The target is a bacterial catechol 2,3-dioxygenase.

Target sequence: MGFTIDRVDHIVINCSDLDATVAWYQRVLGLEREEFAYGEHTHVALKYGRQKFNVRPTGTAHWWSVDNDTPGTLDICLISTDPIEAVVGHLKACGVEIAKGPVAQIGALGPMTSVYFYDPDHNLIEVAVYP

Starting minibinder sequence: GKLLKISKEVFEKILKILIEAAKEEGKEVKREILNGYLIVYAEGLELSEEDKEKIKEILKEELGEEYKILQVVLLAKVDENGNIQETPYVHIIN

Predicted complex (target, then binder):
Amino acid sequence: MGFTIDRVDHIVINCSDLDATVAWYQRVLGLEREEFAYGEHTHVALKYGRQKFNVRPTGTAHWWSVDNDTPGTLDICLISTDPIEAVVGHLKACGVEIAKGPVAQIGALGPMTSVYFYDPDHNLIEVAVYP
Amino acid sequence: GKLLKISKEVFEKILKILIEAAKEEGKEVKREILNGYLIVYAEGLELSEEDKEKIKEILKEELGEEYKILQVVLLAKVDENGNIQETPYVHIIN
């Protein structure tokens, strides 16, 4: 017996400034802002594909979460279907410094090309493209 | 963002708008080549509502759809002389 994990549904991003973080992700990654009810509170998500980020201000007492909610501890890879050159152009136009890449990497499905940059709280964001 | 295939004529029209908009704001249009692609952008440019509407109309005429636009990046595959070899693109930042 057992069960099967199908996919990641969502990840919580701990941030120092909710509005600034949401605006950054909308502008830089084109994620879709969504509000949803959580008990008597309104929470904010950033949707993409079949997943989302739930954006949590660090120290939010009503939001039961991890023991260490320090902003800037996330390291995540997101896949784009656009050419890596378009990703680079987009980041440069947004004034986002590329920390590393384009560079060859090995992803879950094999070889891919990656660029790395930081969000406002210095979470490490990798955007990668498979051939 | 959205990456849209456009004609060379539309690429040139949008490039002209970018150059004029950047000039009005004291910004520079940058051209960089990466992996045989020309990438054209203006860092931190805030397009006026007039310029956004011009680009929106150009893309509606070319592609038949209405787009929300905050900024654009132009891309084209180029040869060693800088000549566009394939259908260029506009990347929409919204």

All structures and binding outcomes here are computational predictions, and none has been measured experimentally.

## Mutant 1: E32K/L34Y

On the binder's second strand, E32 forms a salt bridge with target K92, and L34 rests against target E85, V88 and P102. The binder with E32K/L34Y is predicted to be a far weaker hit than the starting design, which remains the running best. No reliable binding pose emerges. Placing a lysine opposite K92 plausibly turns attraction into repulsion, although the bulkier tyrosine may also contribute.

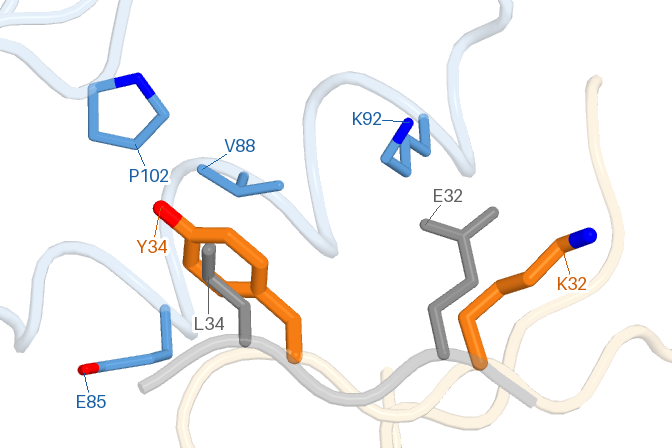
L34Y and E32K near target E85, V88, K92 and P102, with old side chains in gray, new ones in orange and target residues in blue. Here and below, any dashes link polar atoms that lie close in one sampled model; some don't hold up in repeat predictions, and the text doesn't count them.

## Mutant 2: Y37W/I84L

Binder Y37, on the third strand, lies against target E85, while binder I84 sits in a loop without lasting target contact. In the predictions, Y37W/I84L seems favorable to binding, and it becomes the running best. W37 hydrogen-bonds to E85 and extends to target P83, whereas L84 stays uninvolved. The broad indole, with its NH donor, probably suits a proline near a carboxylate, though its effect is not isolated.

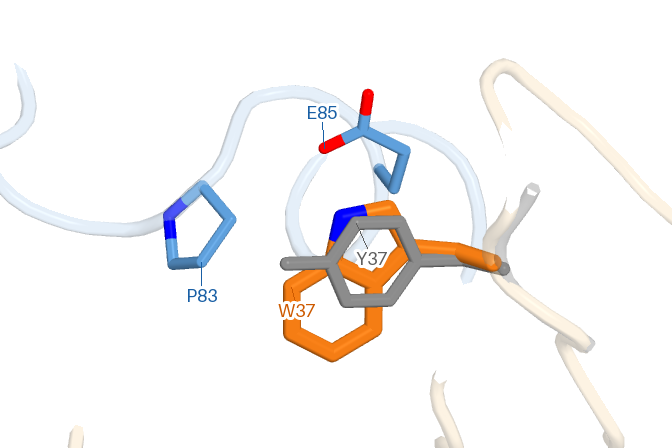
Y37W beside target P83 and E85.

## Mutant 3: E43Q/H91K

The binder's loop residue E43 grazes target K92 and A93. Its H91, on the fifth strand, hydrogen-bonds to target D82 and H90 and touches A86. For E43Q/H91K, predicted binding is higher, and both replacements are carried forward. Q43 settles against target G95, and K91 forms a salt bridge with D82 while still touching A86 and H90. A full positive charge likely complements the aspartate better than histidine does.

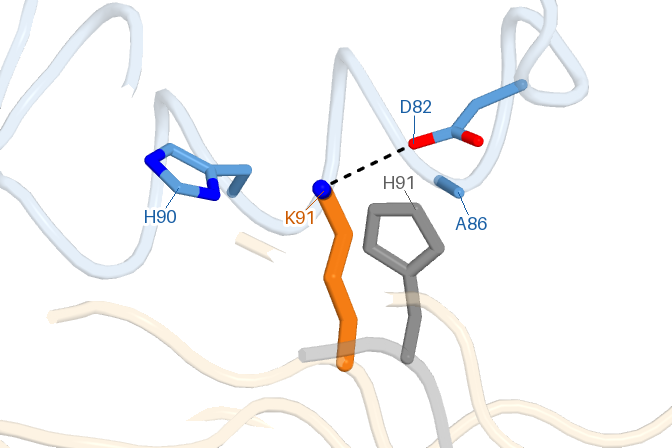
H91K with target D82, A86 and H90.

## Mutant 4: G1P/N94Y

At the binder's termini, G1 brushes target G30 and D82, and N94 brushes target Q26. Carrying G1P/N94Y, the modelled complex appears less stable than the running best. P1 meets target L29, G30 and H90, while Y94 only skims Q26 and R27. These contacts do not explain the decline.

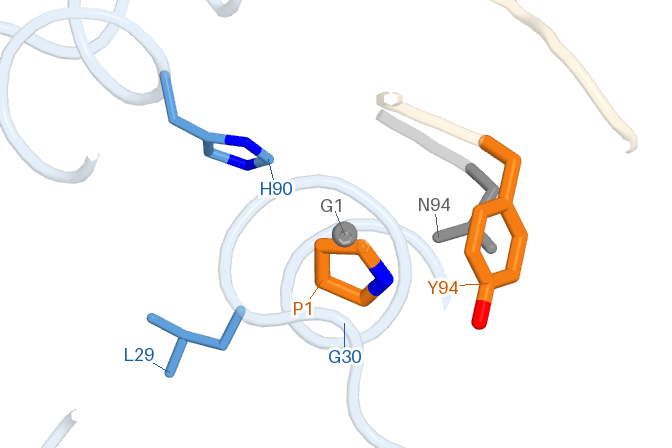
G1P and N94Y, with target L29, G30 and H90.

## Mutant 5: A42V/L75Y

Binder A42, in a loop, lightly touches target A93, and L75, on the fourth strand, rests on target A86. The A42V/L75Y variant, set against the running best, is a weaker predicted binder. V42 remains peripheral. Y75 reaches target G89 and hydrogen-bonds to the backbone of A86 and H90, but binder K91 loses its salt bridge and its contact with A86. The ring may crowd the lysine out.

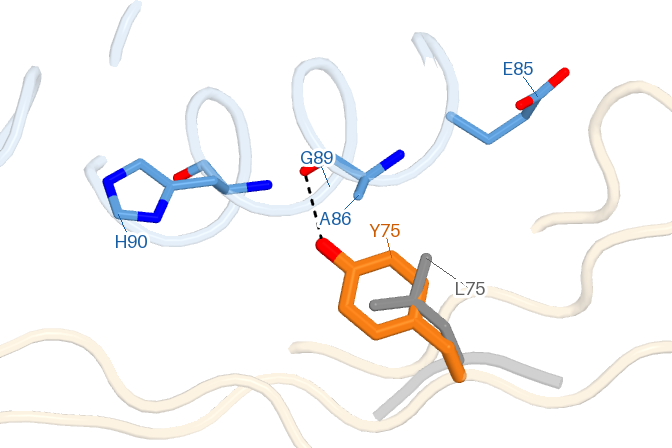
L75Y with target E85, A86, G89 and H90.

## Mutant 6: L75A/I93S

Binder L75 covers target A86, and binder I93, on the fifth strand, lies against target H90 and C94. Predicted affinity after L75A/I93S stands far below that of the running best. A75 no longer holds the target, and S93 trades its packing for a hydrogen bond to the backbone of target R27. Shrinking both hydrophobic side chains probably leaves the helix face poorly covered.

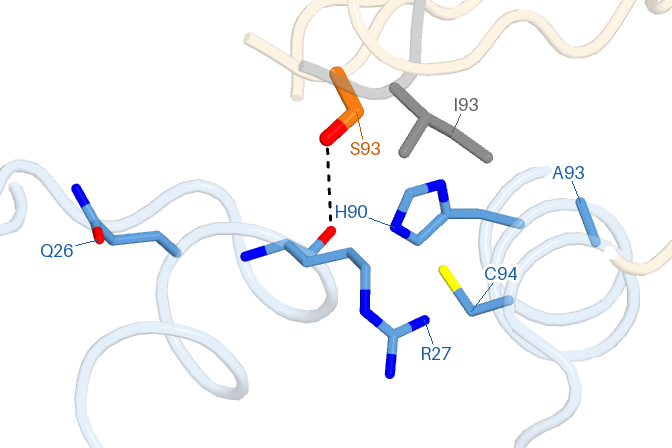
I93S with target Q26, R27, H90, A93 and C94.

## Mutant 7: G44K/L70Y

The binder's loop residue G44 makes a backbone-to-backbone hydrogen bond with target A93, while L70, on the fourth strand, has no persistent target contact. The binder with G44K/L70Y is a stronger predicted hit and becomes the running best. K44 keeps the backbone bond and adds contact with target G95. Y70 leans on target R27, which binder I93 and the N94 backbone now also engage, and binder L3 gains target D82. Aromatic rings pair well with arginine, so recruiting R27 may help, although either replacement could be responsible.

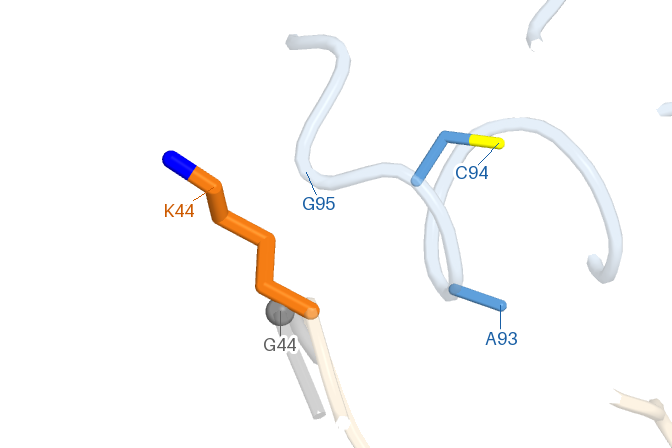
G44K beside target A93, C94 and G95.

## Mutant 8: K44D/I93K

Binder K44 engages target A93 and G95, and binder I93 touches target R27, H90 and C94. Placed in the running best, K44D/I93K seems unfavorable to predicted binding. D44 retains the backbone bond but loses G95, K93 loses C94, and binder Y70 parts from R27. Lysine probably fills the isoleucine's niche poorly, and it brings positive charge near an arginine.

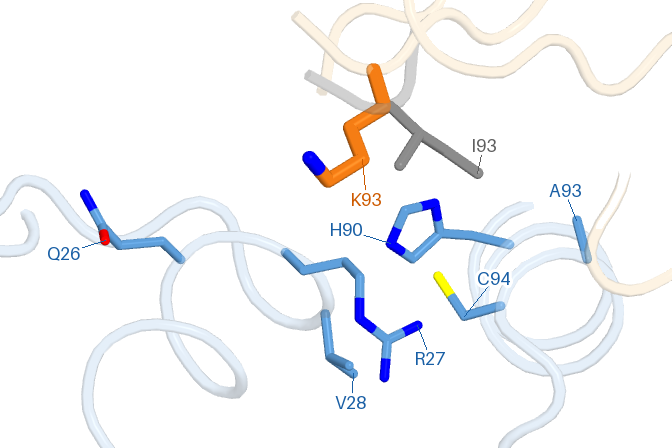
I93K among target Q26, R27, V28, H90, A93 and C94.

## Mutant 9: Y70I/I93K

Binder Y70 and I93 both touch target R27, with I93 also contacting H90 and C94. For Y70I/I93K, computed binding is much lower. I70 falls out of contact. K93 stays against R27 and hydrogen-bonds to the backbone of target Q26 and R27, but abandons H90 and C94. As with serine at this position, polar bonds apparently fail to replace hydrophobic packing, and the missing ring may compound the loss.

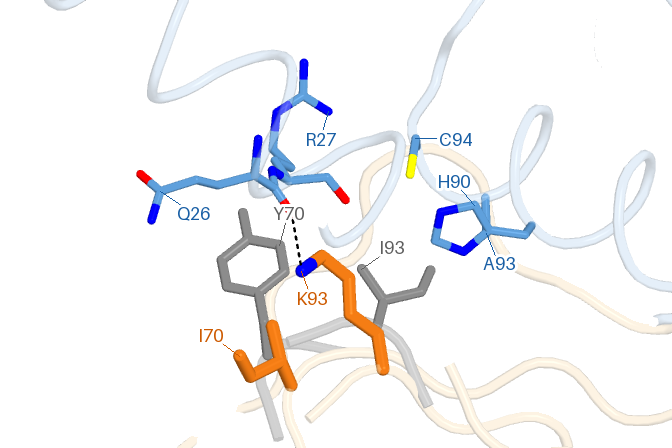
I93K and Y70I with target Q26, R27, H90, A93 and C94.

## Mutant 10: L34P/V73M

Binder L34 sits against target E85 and V88, and V73, on the fourth strand, faces target G89. With L34P/V73M, the predicted complex appears much less stable than the running best. P34 keeps only E85, the neighboring binder N35 loses its packing there, and M73 extends to target H90. Proline may distort the strand, while methionine may be too long for the close approach that a helical glycine allows.

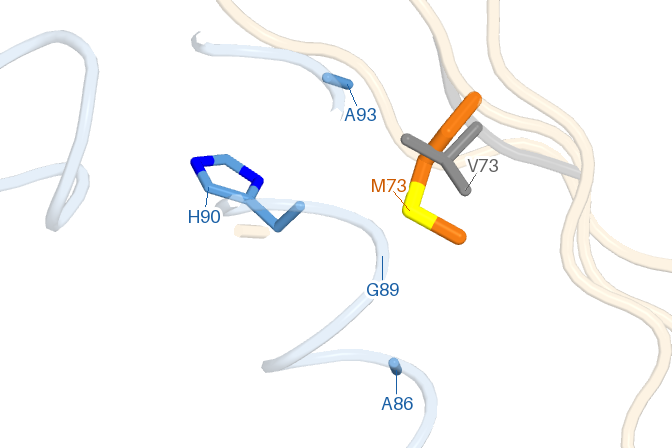
V73M facing target A86, G89, H90 and A93.

## Mutant 11: I92H/I93Y

On the binder's fifth strand, I92 grazes target H90, while I93 spans target R27, H90 and C94. Against the running best, the I92H/I93Y variant is predicted to be a far weaker binder. H92 makes no lasting contact, Y93 retains only H90, and binder K91 loses its hydrogen bond to H90. Together with the serine and lysine variants, this suggests that binder position 93 needs a compact hydrophobic shape.

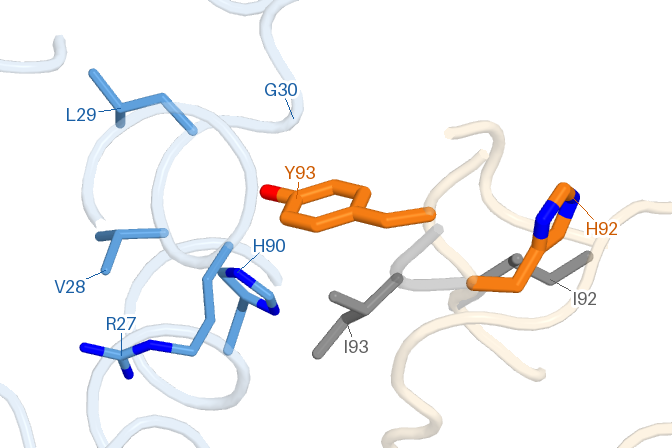
I93Y and I92H near target R27, V28, L29, G30 and H90, with the old binder laid onto the new pose.

## Mutant 12: L45Q/Y70F

The binder's loop residue L45 has no regular target partner, and Y70 rests on target R27. Modelled affinity after L45Q/Y70F stands below that of the running best. F70 preserves the R27 contact and Q45 skims target A93 and C94, but binder Q43 leaves target G95 and K44 loses its backbone bond. A disturbed loop is a plausible cause, though the missing hydroxyl may matter too.

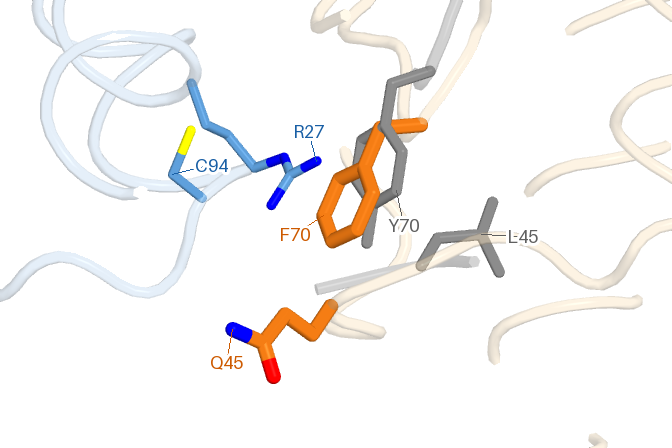
Y70F and L45Q with target R27 and C94.

## Mutant 13: Q71W/N94E

Binder Q71, on the fourth strand, hydrogen-bonds to the backbone of target A93, and the backbone of binder N94 bonds to target R27. The binder with Q71W/N94E is expected to be a weaker hit than the running best. W71 spreads over target R27, A93 and C94, while E94 forms no salt bridge and merely brushes R27. Both original hydrogen bonds disappear, as does that between binder K91 and target H90, and the added surface apparently does not compensate.

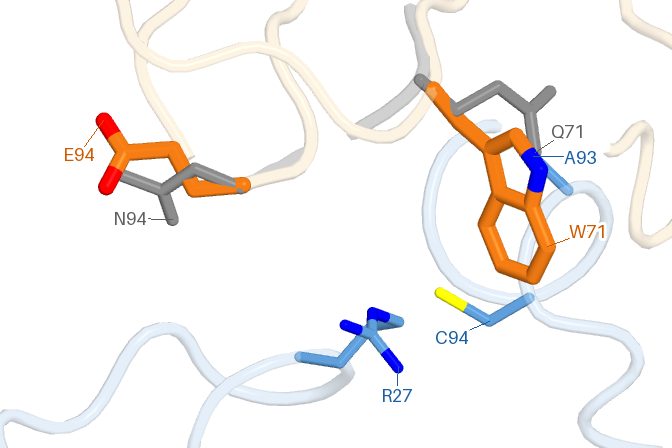
Q71W and N94E with target R27, A93 and C94.

## Mutant 14: Y70I/Q71P

Binder Y70 contacts target R27, and the adjacent Q71 bonds to the backbone of target A93. In the running best, Y70I/Q71P seems strongly unfavorable to predicted binding. I70 again loses R27. P71 touches target H90, A93 and C94 but cannot donate a hydrogen bond, and binder I93 loses C94. As with tryptophan, packing seems a poor substitute for the glutamine's bond, and proline may also strain the strand.

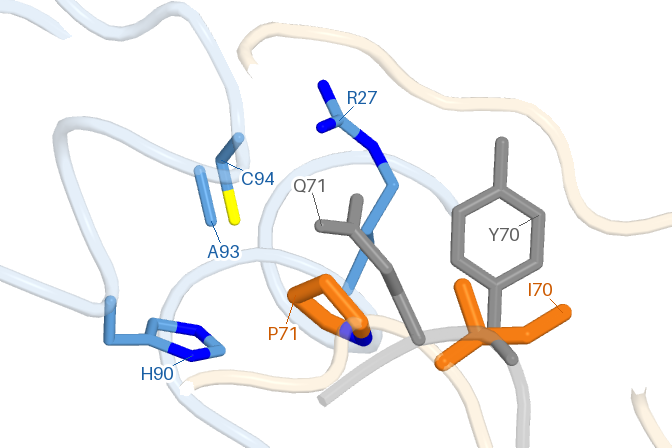
Q71P and Y70I with target R27, H90, A93 and C94.

## Mutant 15: E32K/L34I

Binder E32 pairs with target K92, and L34 lies on target E85 and V88. For E32K/L34I, predicted binding is far lower, and the model finds no dependable pose. Since this happens with either tyrosine or the conservative isoleucine at binder position 34, the shared charge reversal is the likelier cause, although E32K is never tested alone.

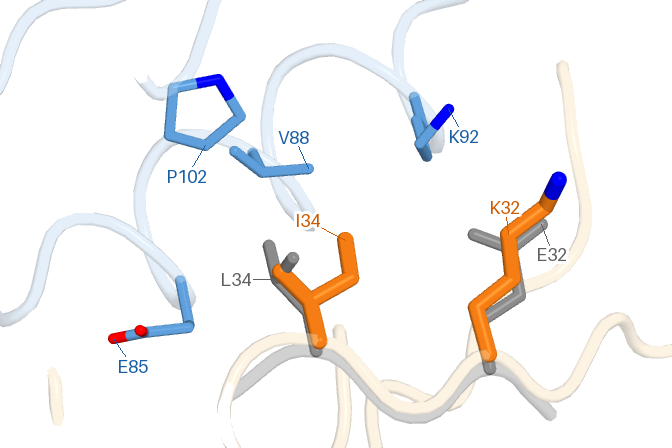
L34I and E32K near target E85, V88, K92 and P102.

## Mutant 16: L34K/Q43N

Binder L34 contacts target E85 and V88, while binder Q43 rests against target G95. Carrying L34K/Q43N, the computed complex appears less stable than the running best. K34 gives up the leucine's packing and comes close to the like charge of target K92. The shorter N43 exchanges G95 for a hydrogen bond to the K92 backbone. Lost hydrophobic contact and repulsion probably both contribute.

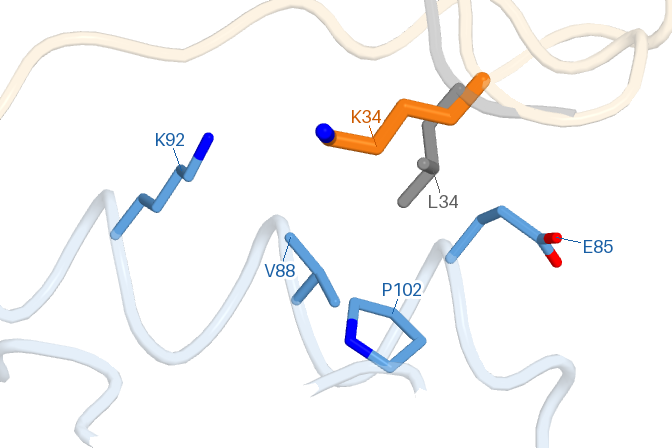
L34K with target E85, V88, K92 and P102.

## Mutant 17: K44D/L75F

Binder K44 engages target A93 and G95, and L75 lies against target E85 and A86. The K44D/L75F variant is predicted to bind much more weakly than the running best. D44 again keeps only the backbone bond, and F75 shifts from E85 toward target G89. Aspartate may be poorly placed at a helix's C-terminal end, where partial negative charge gathers, and phenylalanine, like tyrosine, may be too bulky.

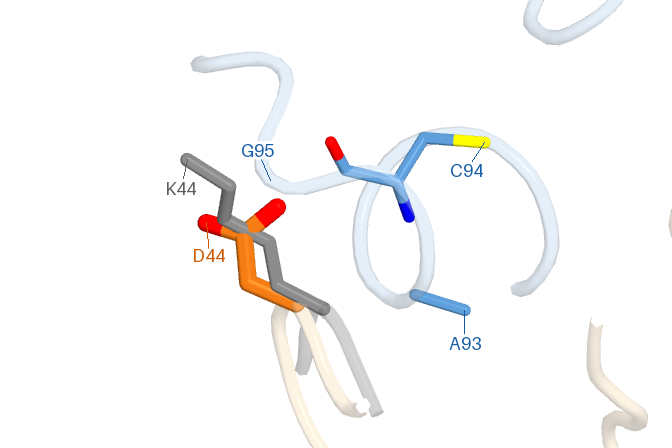
K44D beside target A93, C94 and G95.

## The final design and what the target favors

The best design overall is mutant 7, which carries Y37W/E43Q/G44K/L70Y/I84L/H91K. It is predicted to bind far better than the starting design, with a confidently modelled interface.

Final sequence: GKLLKISKEVFEKILKILIEAAKEEGKEVKREILNGWLIVYAQKLELSEEDKEKIKEILKEELGEEYKIYQVVLLAKVDENGNLQETPYVKIIN

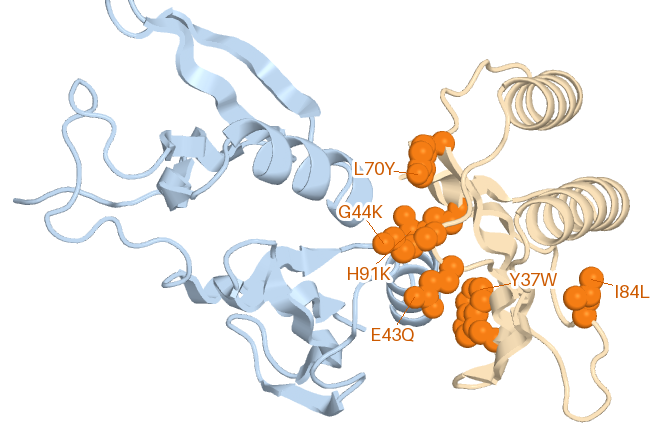
The whole final complex, with the target in pale blue, the binder in pale orange and side chains that differ from the start as orange spheres.

Because replacements come in pairs, individual preferences remain inferences. The predictions favor a binder sheet that covers the target helix from E85 to C94 with modestly sized hydrophobic side chains: L34 at target V88, V73 at G89, L75 at A86, and I93 at H90 and C94. Binder L3 adds contact around target P83, N35 and I39 at E85, and Y41 at K92 and A93.

Around this core, they favor complementary charges, with binder E32 opposite target K92 and binder K91 opposite target D82. Aromatic residues suit the edges, with binder W37 at target P83 and E85 and binder Y70 at target R27. At the helix end, binder Q71 and the K44 backbone hydrogen-bond to the backbone of target A93, while the Q43 and K44 side chains reach G95.

The predictions disfavor positive charge near target K92, proline in the contacting strands, and aspartate at binder position 44. They also disfavor alanine or aromatic rings at binder position 75, and polar or bulky residues at binder position 93. New contacts tend not to pay when they displace an existing salt bridge, hydrogen bond or close hydrophobic fit.